Mutations in an antibody Fv against a CheW-like protein

The target is a CheW-like domain-containing protein from a Chloroflexota bacterium, and the sequence may cover just one of its domains.

Target: MRVIFEDVVVPDVGSLDLSVPATPEIRISAVRARQLVGIYMGNYVGLFLHGQTLDELVVREDRVYWRVPVILSRGRQGRIGIVGAVDVDADTGELMLDDLLIAEIKENARNLTTRQALEPVG

Starting Fv: VH: QVQLQESGPGLVKPSETLSLTCTVSGGSISSRNSFYGWIRQPPGKGLEWIGSIDYEGITSYNPSLKSRVTISVDTSKNQFSLKMNSMTAADTAVYYCAREDFLSDSDLFDRNNPPRFYWGQGTLVTVSS VL: QSALTQPPSVSGAPGQRVAISCTGSSARIGSIAFVHWYQQLPRTAPKLLIYGADRRPSGVPDRFSGSQSGTSASLVITGLQPEDEADYFCQSVRGNIGSLVFGTGTKVTVL

In silico complex, binder last:
Amino acid sequence: MRVIFEDVVVPDVGSLDLSVPATPEIRISAVRARQLVGIYMGNYVGLFLHGQTLDELVVREDRVYWRVPVILSRGRQGRIGIVGAVDVDADTGELMLDDLLIAEIKENARNLTTRQALEPVG
Amino acid sequence: QVQLQESGPGLVKPSETLSLTCTVSGGSISSRNSFYGWIRQPPGKGLEWIGSIDYEGITSYNPSLKSRVTISVDTSKNQFSLKMNSMTAADTAVYYCAREDFLSDSDLFDRNNPPRFYWGQGTLVTVSS
Amino acid sequence: QSALTQPPSVSGAPGQRVAISCTGSSARIGSIAFVHWYQQLPRTAPKLLIYGADRRPSGVPDRFSGSQSGTSASLVITGLQPEDEADYFCQSVRGNIGSLVFGTGTKVTVL
Repeated sequence: MRVIFEDVVVPDVGSLDLSVPATPEIRISAVRARQLVGIYMGNYVGLFLHGQTLDELVVREDRVYWRVPVILSRGRQGRIGIVGAVDVDADTGELMLDDLLIAEIKENARNLTTRQALEPVG
Repeated sequence: QVQLQESGPGLVKPSETLSLTCTVSGGSISSRNSFYGWIRQPPGKGLEWIGSIDYEGITSYNPSLKSRVTISVDTSKNQFSLKMNSMTAADTAVYYCAREDFLSDSDLFDRNNPPRFYWGQGTLVTVSS
Repeated sequence: QSALTQPPSVSGAPGQRVAISCTGSSARIGSIAFVHWYQQLPRTAPKLLIYGADRRPSGVPDRFSGSQSGTSASLVITGLQPEDEADYFCQSVRGNIGSLVFGTGTKVTVL
């Protein structure tokens, strides 16, 4: 499991000050975070979008998030590729979504589908 | 078949607490892809989502109601419940419990398997002195 | 505050086309999440009619169709029939998968 600190001031030389939440609560497991992202993406964004197994925990602004990769995967074509990632609040289960992120995921999925030379199944 | 049945009082006095229970039959409440919700409909008006809970107890609430609502799940009884404090006449409505089953990862390749939403019959709750 | 706006009523004669709009805040519904549509017959719980903006479950006639663009979604009924007289609701989510948003509802009257 990797831990990523975002928005940290890194000095050229000197002491590195890593701020962590005083008592962070992980109430949402990594597996559940993946499931929540997969359910949301497949049901509300795009039929073949899934959450992928994750190995990153993100610390940002006194909160802790699971970073869940989003993959495009189609039936007999198998896994096509990663189209983005969604941070899930490890305490509340909130998906950190906005219009730009969803639009980027949709566009990446469309671009991967267009580049995939798919023949009709007979 | 998954079926949902609301139970609780049909009449509540102003300022008292509403307590409703939804019993799930024909399926386990422990399904990972299922979410359990309370929705109300004032007479002649639209549907208003109150809140939802999953099998692990993770809740979401309508921000306009959050201060007076508690939803809980009891997996051993296959039940989930609603408590709503400080009832007023504006809270008179038909209260539905609901279960939403989403497609799992394995089901997303089956185009004939849509998400399912199961509703209870609804129970009228009247707030009157 | 987070309701999706629908017209209160629409009407049509048998065989006609009616359309029901579903509108969120100016930037939210069309760019964030698919809309589902439900049909609610009198004194019954709602039934899923359209999911994922434009998909029909098995058993729903092809005269029902959905679309979503920009800040708005639409349900269209062509060839209107007497049994289509019902209330119709759109539904979406925001932020969390369990965080539901319903439309204000539209009564369809068949003249």

The site centers on a helical stretch from R32 to V45 and the loop after it, flanked by H50, S73 to G75 and the region from T92 to K106. Binder residues are marked HC (heavy chain) or LC (light chain) and numbered sequentially along each chain; unmarked residues are the target's. All structures and outcomes here come from calculation, and no affinity has been measured. Each variant is built on and compared with the reference, the best design up to that point.

Variant 1. The mutation is F to Y at HC position 102, in CDR-H3, where the phenylalanine rests against I39, N43 and Y44. Predicted affinity rises, and this becomes the reference. Tyrosine keeps those contacts and hydrogen bonds to Y44, while HC E100 stops doing so and the HC L103 backbone bonds to N43. The hydroxyl probably helps by adding a polar partner without sacrificing the ring's packing.

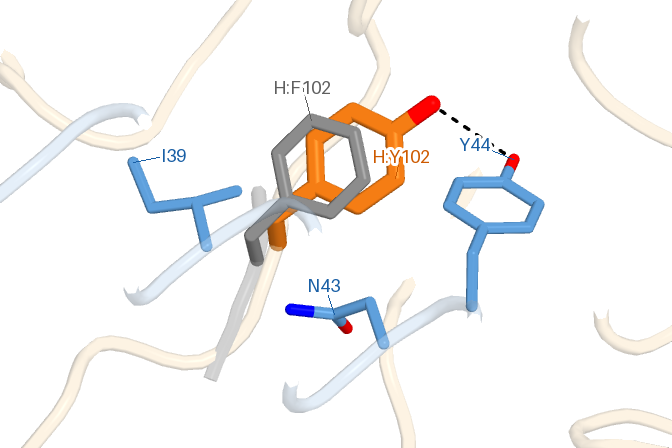
HC F to Y at position 102 beside I39, N43 and Y44, with the old side chain gray, the new one orange and target residues blue. Dashes in these pictures mark polar contacts in a single prediction; some don't hold up in repeat predictions, and the text doesn't count them.

Variant 2. LC position 93, in CDR-L3, goes from V to P. The valine lies against Y40 and Y44. The calculation favors the mutation, which is carried forward. Proline touches the same tyrosines, and LC S31 gains a hydrogen bond to D99. With the local contacts unchanged, a stiffer loop is one possible explanation.

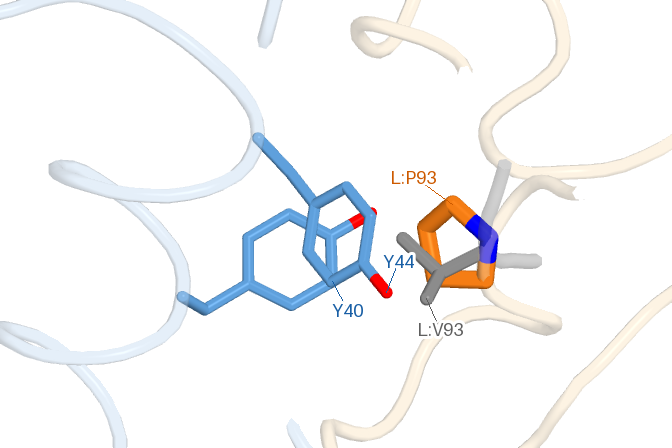
LC V to P at position 93, with Y40 and Y44.

Variant 3. Y to V at HC position 102 replaces the ring that meets I39, N43 and Y44. The variant is strongly disfavored and is dropped. No reliable binding mode emerges; valine is probably too short to cover the surface that either aromatic residue reaches.

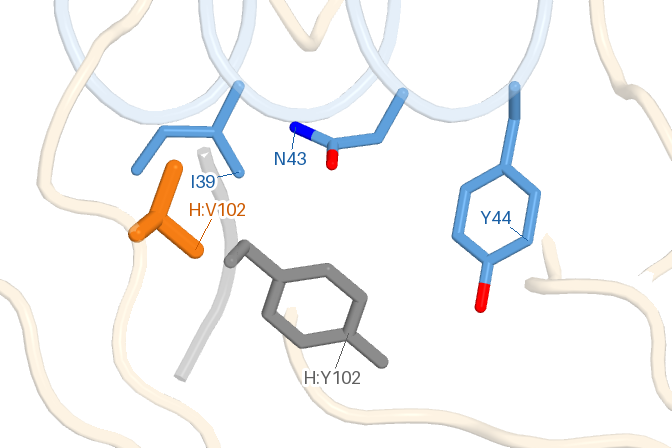
HC Y to V at position 102, overlaid on the reference pose with I39, N43 and Y44.

Variant 4. The mutation is S to T at LC position 31, in CDR-L1, where serine hydrogen bonds to D99. Predicted affinity is about the same, so the reference stands. Threonine only grazes D99, but HC Y55 now meets R32 and LC I32 meets K106. Either these contacts compensate or the exposed bonding to D99 contributes little.

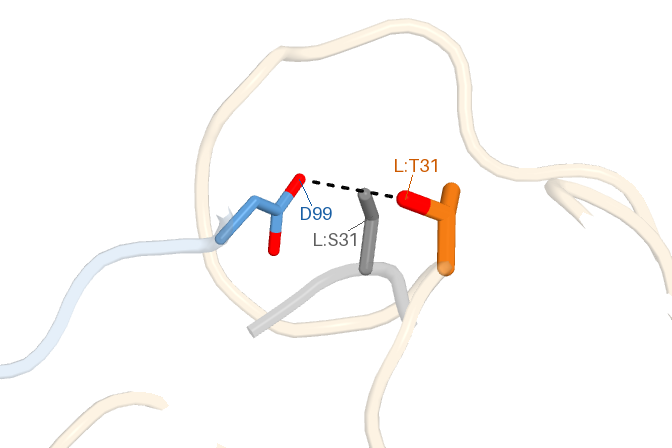
LC S to T at position 31, beside D99.

Variant 5. L to R at HC position 108 comes with I to P at LC position 97. The leucine, in CDR-H3, touches G42; the isoleucine, in CDR-L3, touches I39, Y40 and Y44. The modelled interaction gets stronger, and both mutations enter the reference. Arginine hydrogen bonds to H50 and the backbone of G42, L47 and L49, while proline sits against L36, I39 and Y40. HC F35 also reaches I39. Arginine's long side chain is well suited to donating bonds to backbone carbonyls, though neither mutation can be credited alone.

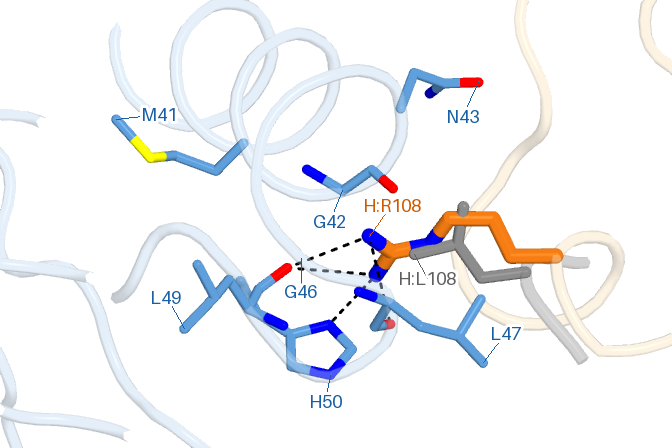
HC L to R at position 108, with G42, L47, L49, H50 and nearby target residues.

Variant 6. This combines Y to P at HC position 102, D to F at HC position 105 and G to D at LC position 30. The tyrosine contacts I39, N43 and Y44, the aspartate bonds to H50, and the glycine brushes D99. Predicted affinity falls sharply, and none is kept. The pose moves: proline retains only I39, phenylalanine lies against H50, and the new aspartate has no stable partner. HC R108 loses its bonds to G42 and H50. Removing the tyrosine ring is a likely contributor, given variant 3.

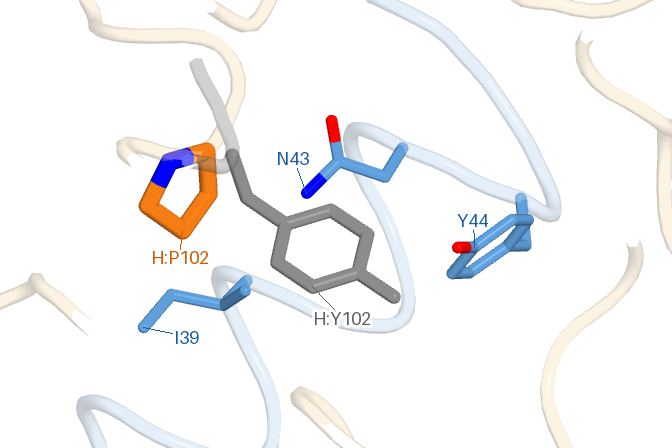
HC Y to P at position 102, with I39, N43 and Y44.

Variant 7. Y to E at HC position 55 is paired with G to N at LC position 30. The original residues make only glancing contact, with R32 and D99 respectively. The pair is computed to be unfavorable and is set aside. Glutamate forms no salt bridge with R32, and asparagine merely skims Y40 and D99. HC R108 switches a backbone bond from G42 to G38, and LC N96 stops packing against L95. These small shifts do not clearly explain the result.

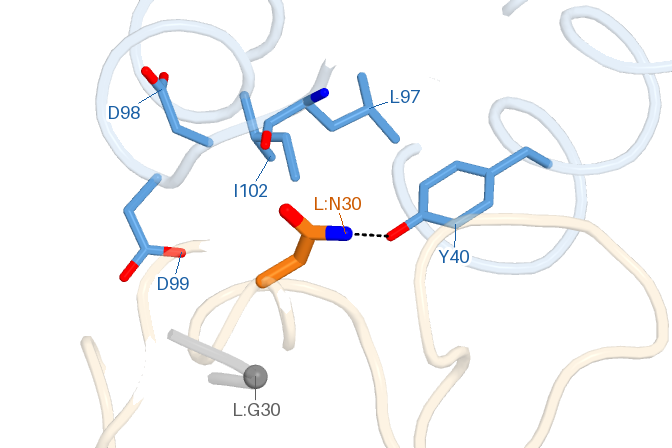
LC G to N at position 30 near Y40, D99 and I102, with the reference overlaid on the variant's pose.

Variant 8. At HC position 105, D to Y replaces an aspartate that touches and hydrogen bonds to H50. The calculation shows no real preference, and the aspartate stays. Tyrosine lies against F48 and H50 and bonds to the S73 backbone. That gain may be offset elsewhere, since HC R108 loses its bond to H50 and LC I32 its packing with I102 and K106.

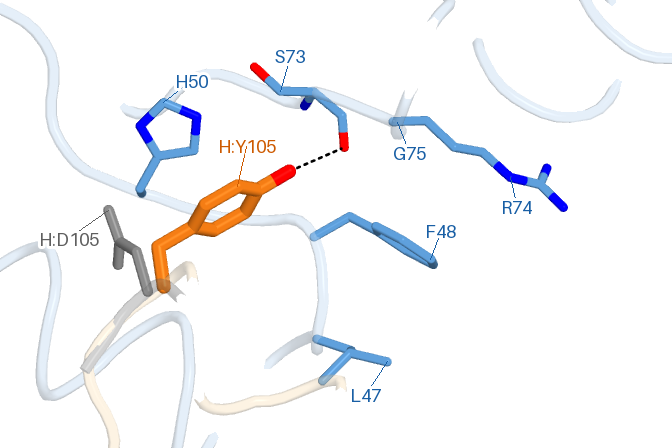
HC D to Y at position 105, with F48, H50 and S73 to G75.

Variant 9. The mutation is I to P at HC position 58, in CDR-H2, where isoleucine rests against I28. It is computed to be highly unfavorable and is discarded. The complex has no dependable pose. Proline may remove a useful hydrophobic contact, distort the backbone, or both.

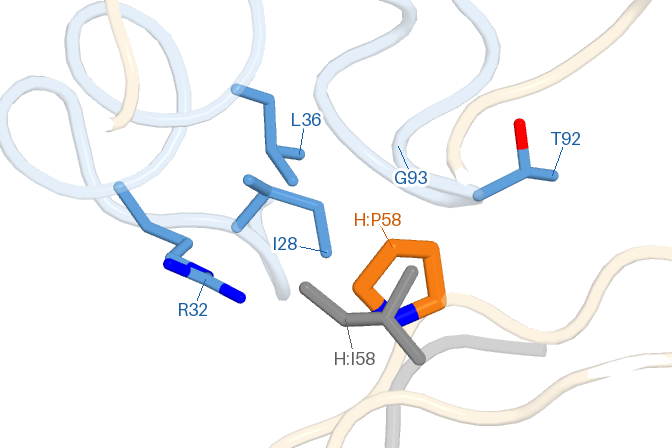
HC I to P at position 58, placed on the reference pose near I28, R32 and L36.

Variant 10. The LC receives I to F at position 32 and N to D at position 96. The isoleucine touches I102 and K106 and makes a backbone bond with K106. The asparagine lies against E94 and L95 and bonds to the backbone of G93 and L95. Predicted affinity drops steeply, leaving the reference in place. No convincing pose is found. Phenylalanine could be too bulky, while aspartate loses a hydrogen bond donor and brings negative charge near E94; either could be responsible.

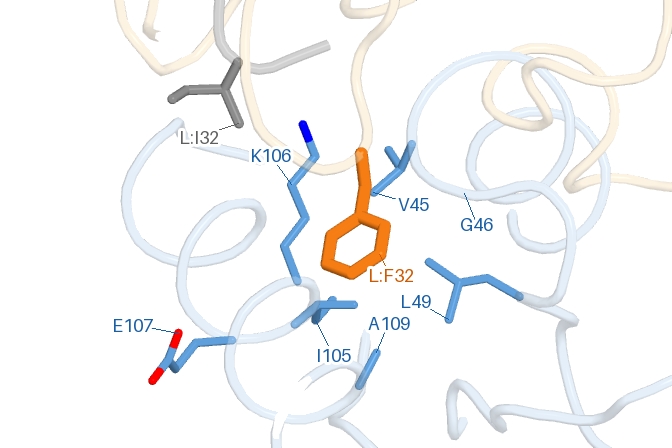
LC I to F at position 32, overlaid on the reference pose near V45, I105 and K106.

Variant 11. E to R at HC position 56 reverses the charge of a CDR-H2 residue lying against R32. The calculation strongly disfavors it, and glutamate is retained. The variant has no trustworthy pose, plausibly because the new arginine and the target's R32 repel each other.

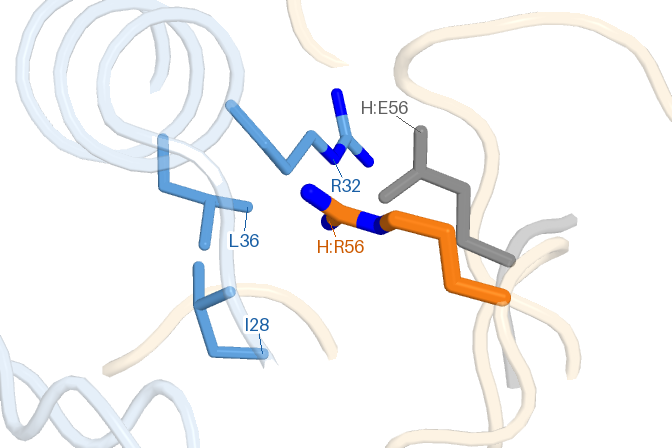
HC E to R at position 56, shown on the reference pose with I28, R32 and L36.

Variant 12. LC position 97 changes from P to L, replacing the ring that sits against L36, I39 and Y40. The modelled interaction gets much weaker, so proline stays. The pose cannot be assigned with confidence. Isoleucine was accommodated here earlier, which suggests that leucine's shape or backbone preference matters more than its size.

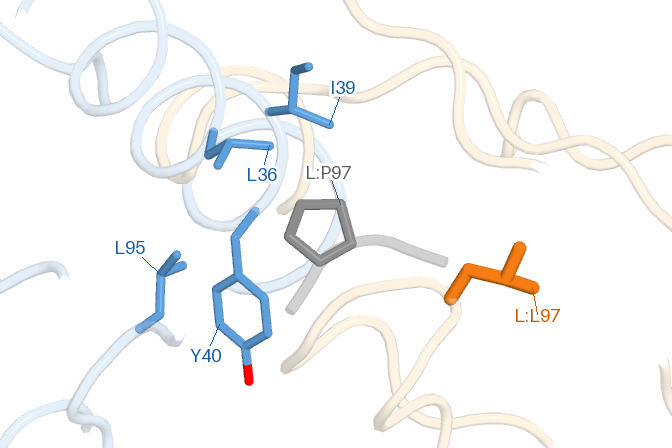
LC P to L at position 97, placed on the reference pose with L36, I39, Y40 and L95.

Variant 13. The HC takes R to A at position 32, P to E at position 114 and P to L at position 115. The arginine, in CDR-H1, touches Q35 and bonds through its backbone to the target's R32; neither proline has a lasting target contact. The set is favored by the calculation and becomes the reference. Alanine keeps the backbone bond, glutamate stays clear of the target, and leucine grazes N43. HC F109 gains contact with H50 and R74, and HC R108 trades G42 for G38, while LC Q91 loses its bond to Y44. Less positive charge near R32 or a resettled CDR-H3 could explain the gain.

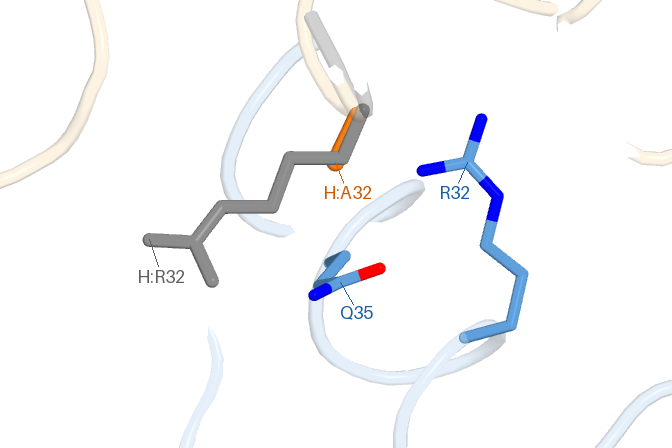
HC R to A at position 32, with the target's R32 and Q35.

Variant 14. A to W at HC position 32 and F to L at HC position 35 accompany I to Q at LC position 32. The alanine and isoleucine make backbone bonds with R32 and K106 respectively, and the phenylalanine covers L36 and I39. Predicted affinity falls a long way, and the set is dropped. No reliable pose remains. Crowding by tryptophan, reduced helix coverage by leucine and the polarity of glutamine are all possible causes.

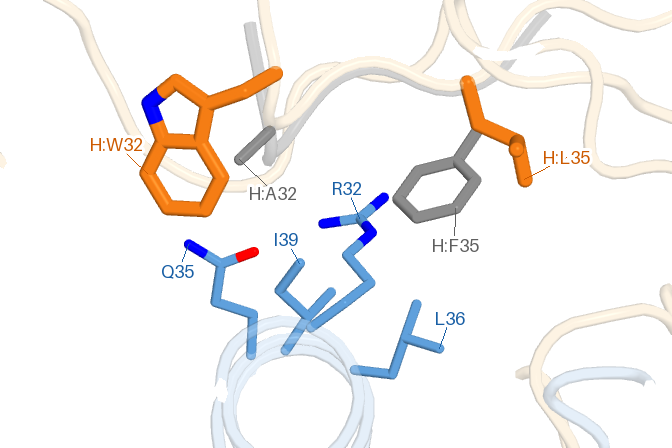
HC A to W at position 32 and F to L at position 35, overlaid on the reference pose with R32, Q35, L36 and I39.

Variant 15. P to S at LC position 97 replaces the proline resting on I39 and Y40. This is computed to be very unfavorable, and the reference is unchanged. The binder shifts, leaving serine in faint contact with E94. The backbone bonds from LC F34 to Y44 and LC I32 to K106 disappear, as does the contact of HC F109 with R74. A small polar residue probably cannot hold this hydrophobic patch.

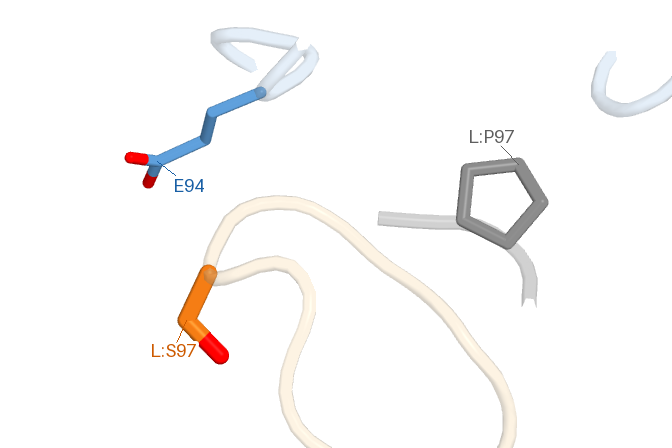
LC P to S at position 97 beside E94, with the reference overlaid on the variant's pose.

Variant 16. Y to F at HC position 102 and P to V at LC position 93 restore the starting residues. The tyrosine touches I39 and N43 and bonds to Y44, and the proline meets Y40 and Y44. The modelled interaction gets weaker, so neither is adopted. Packing at both positions persists, but the hydroxyl's bond is gone. LC H36 and LC Q91 bond to Y44 instead, and LC N96 loses its hold on E94 and L95. The result agrees with variants 1 and 2.

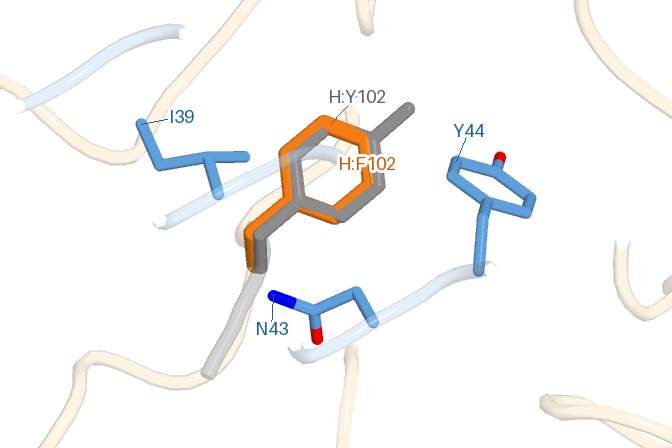
HC Y to F at position 102, with I39, N43 and Y44.

The best design is variant 13, whose predicted binding is far stronger than that of the starting Fv and whose modelled interface is confident. It carries HC A32, Y102, R108, E114 and L115, with LC P93 and P97.

Final Fv: VH: QVQLQESGPGLVKPSETLSLTCTVSGGSISSANSFYGWIRQPPGKGLEWIGSIDYEGITSYNPSLKSRVTISVDTSKNQFSLKMNSMTAADTAVYYCAREDYLSDSDRFDRNNELRFYWGQGTLVTVSS VL: QSALTQPPSVSGAPGQRVAISCTGSSARIGSIAFVHWYQQLPRTAPKLLIYGADRRPSGVPDRFSGSQSGTSASLVITGLQPEDEADYFCQSPRGNPGSLVFGTGTKVTVL

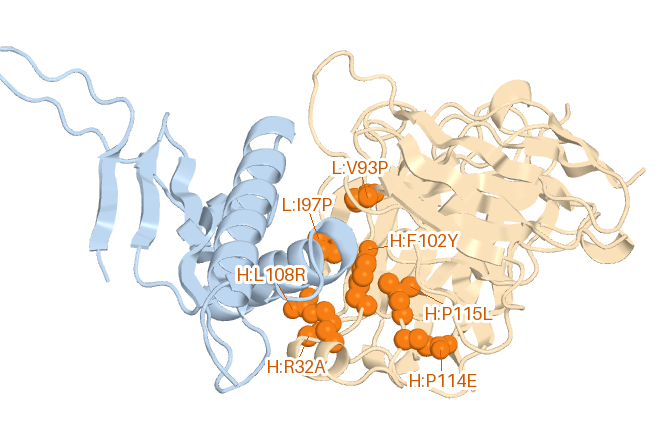
The final complex, with the target pale blue, the binder pale orange and side chains that differ from the start as orange spheres.

The predictions favor a binder that closely covers I39, Y40, N43 and Y44. They prefer an aromatic residue at HC position 102, best of all a tyrosine bonding to Y44, and compact prolines at LC positions 93 and 97. HC F35 and LC F34 add aromatic packing around this core. Arginine at HC position 108 suits the exposed backbone near G38, L47 and L49, although it was only introduced alongside another mutation. Near R32, the favored design has a small residue at HC position 32, acidic residues at HC positions 54 and 56, and hydrophobic HC I58 against I28.

The calculations tolerate threonine at LC position 31 and tyrosine at HC position 105. They argue against losing the ring at HC position 102, leucine or serine at LC position 97, proline at HC position 58, and positive charge at HC position 56.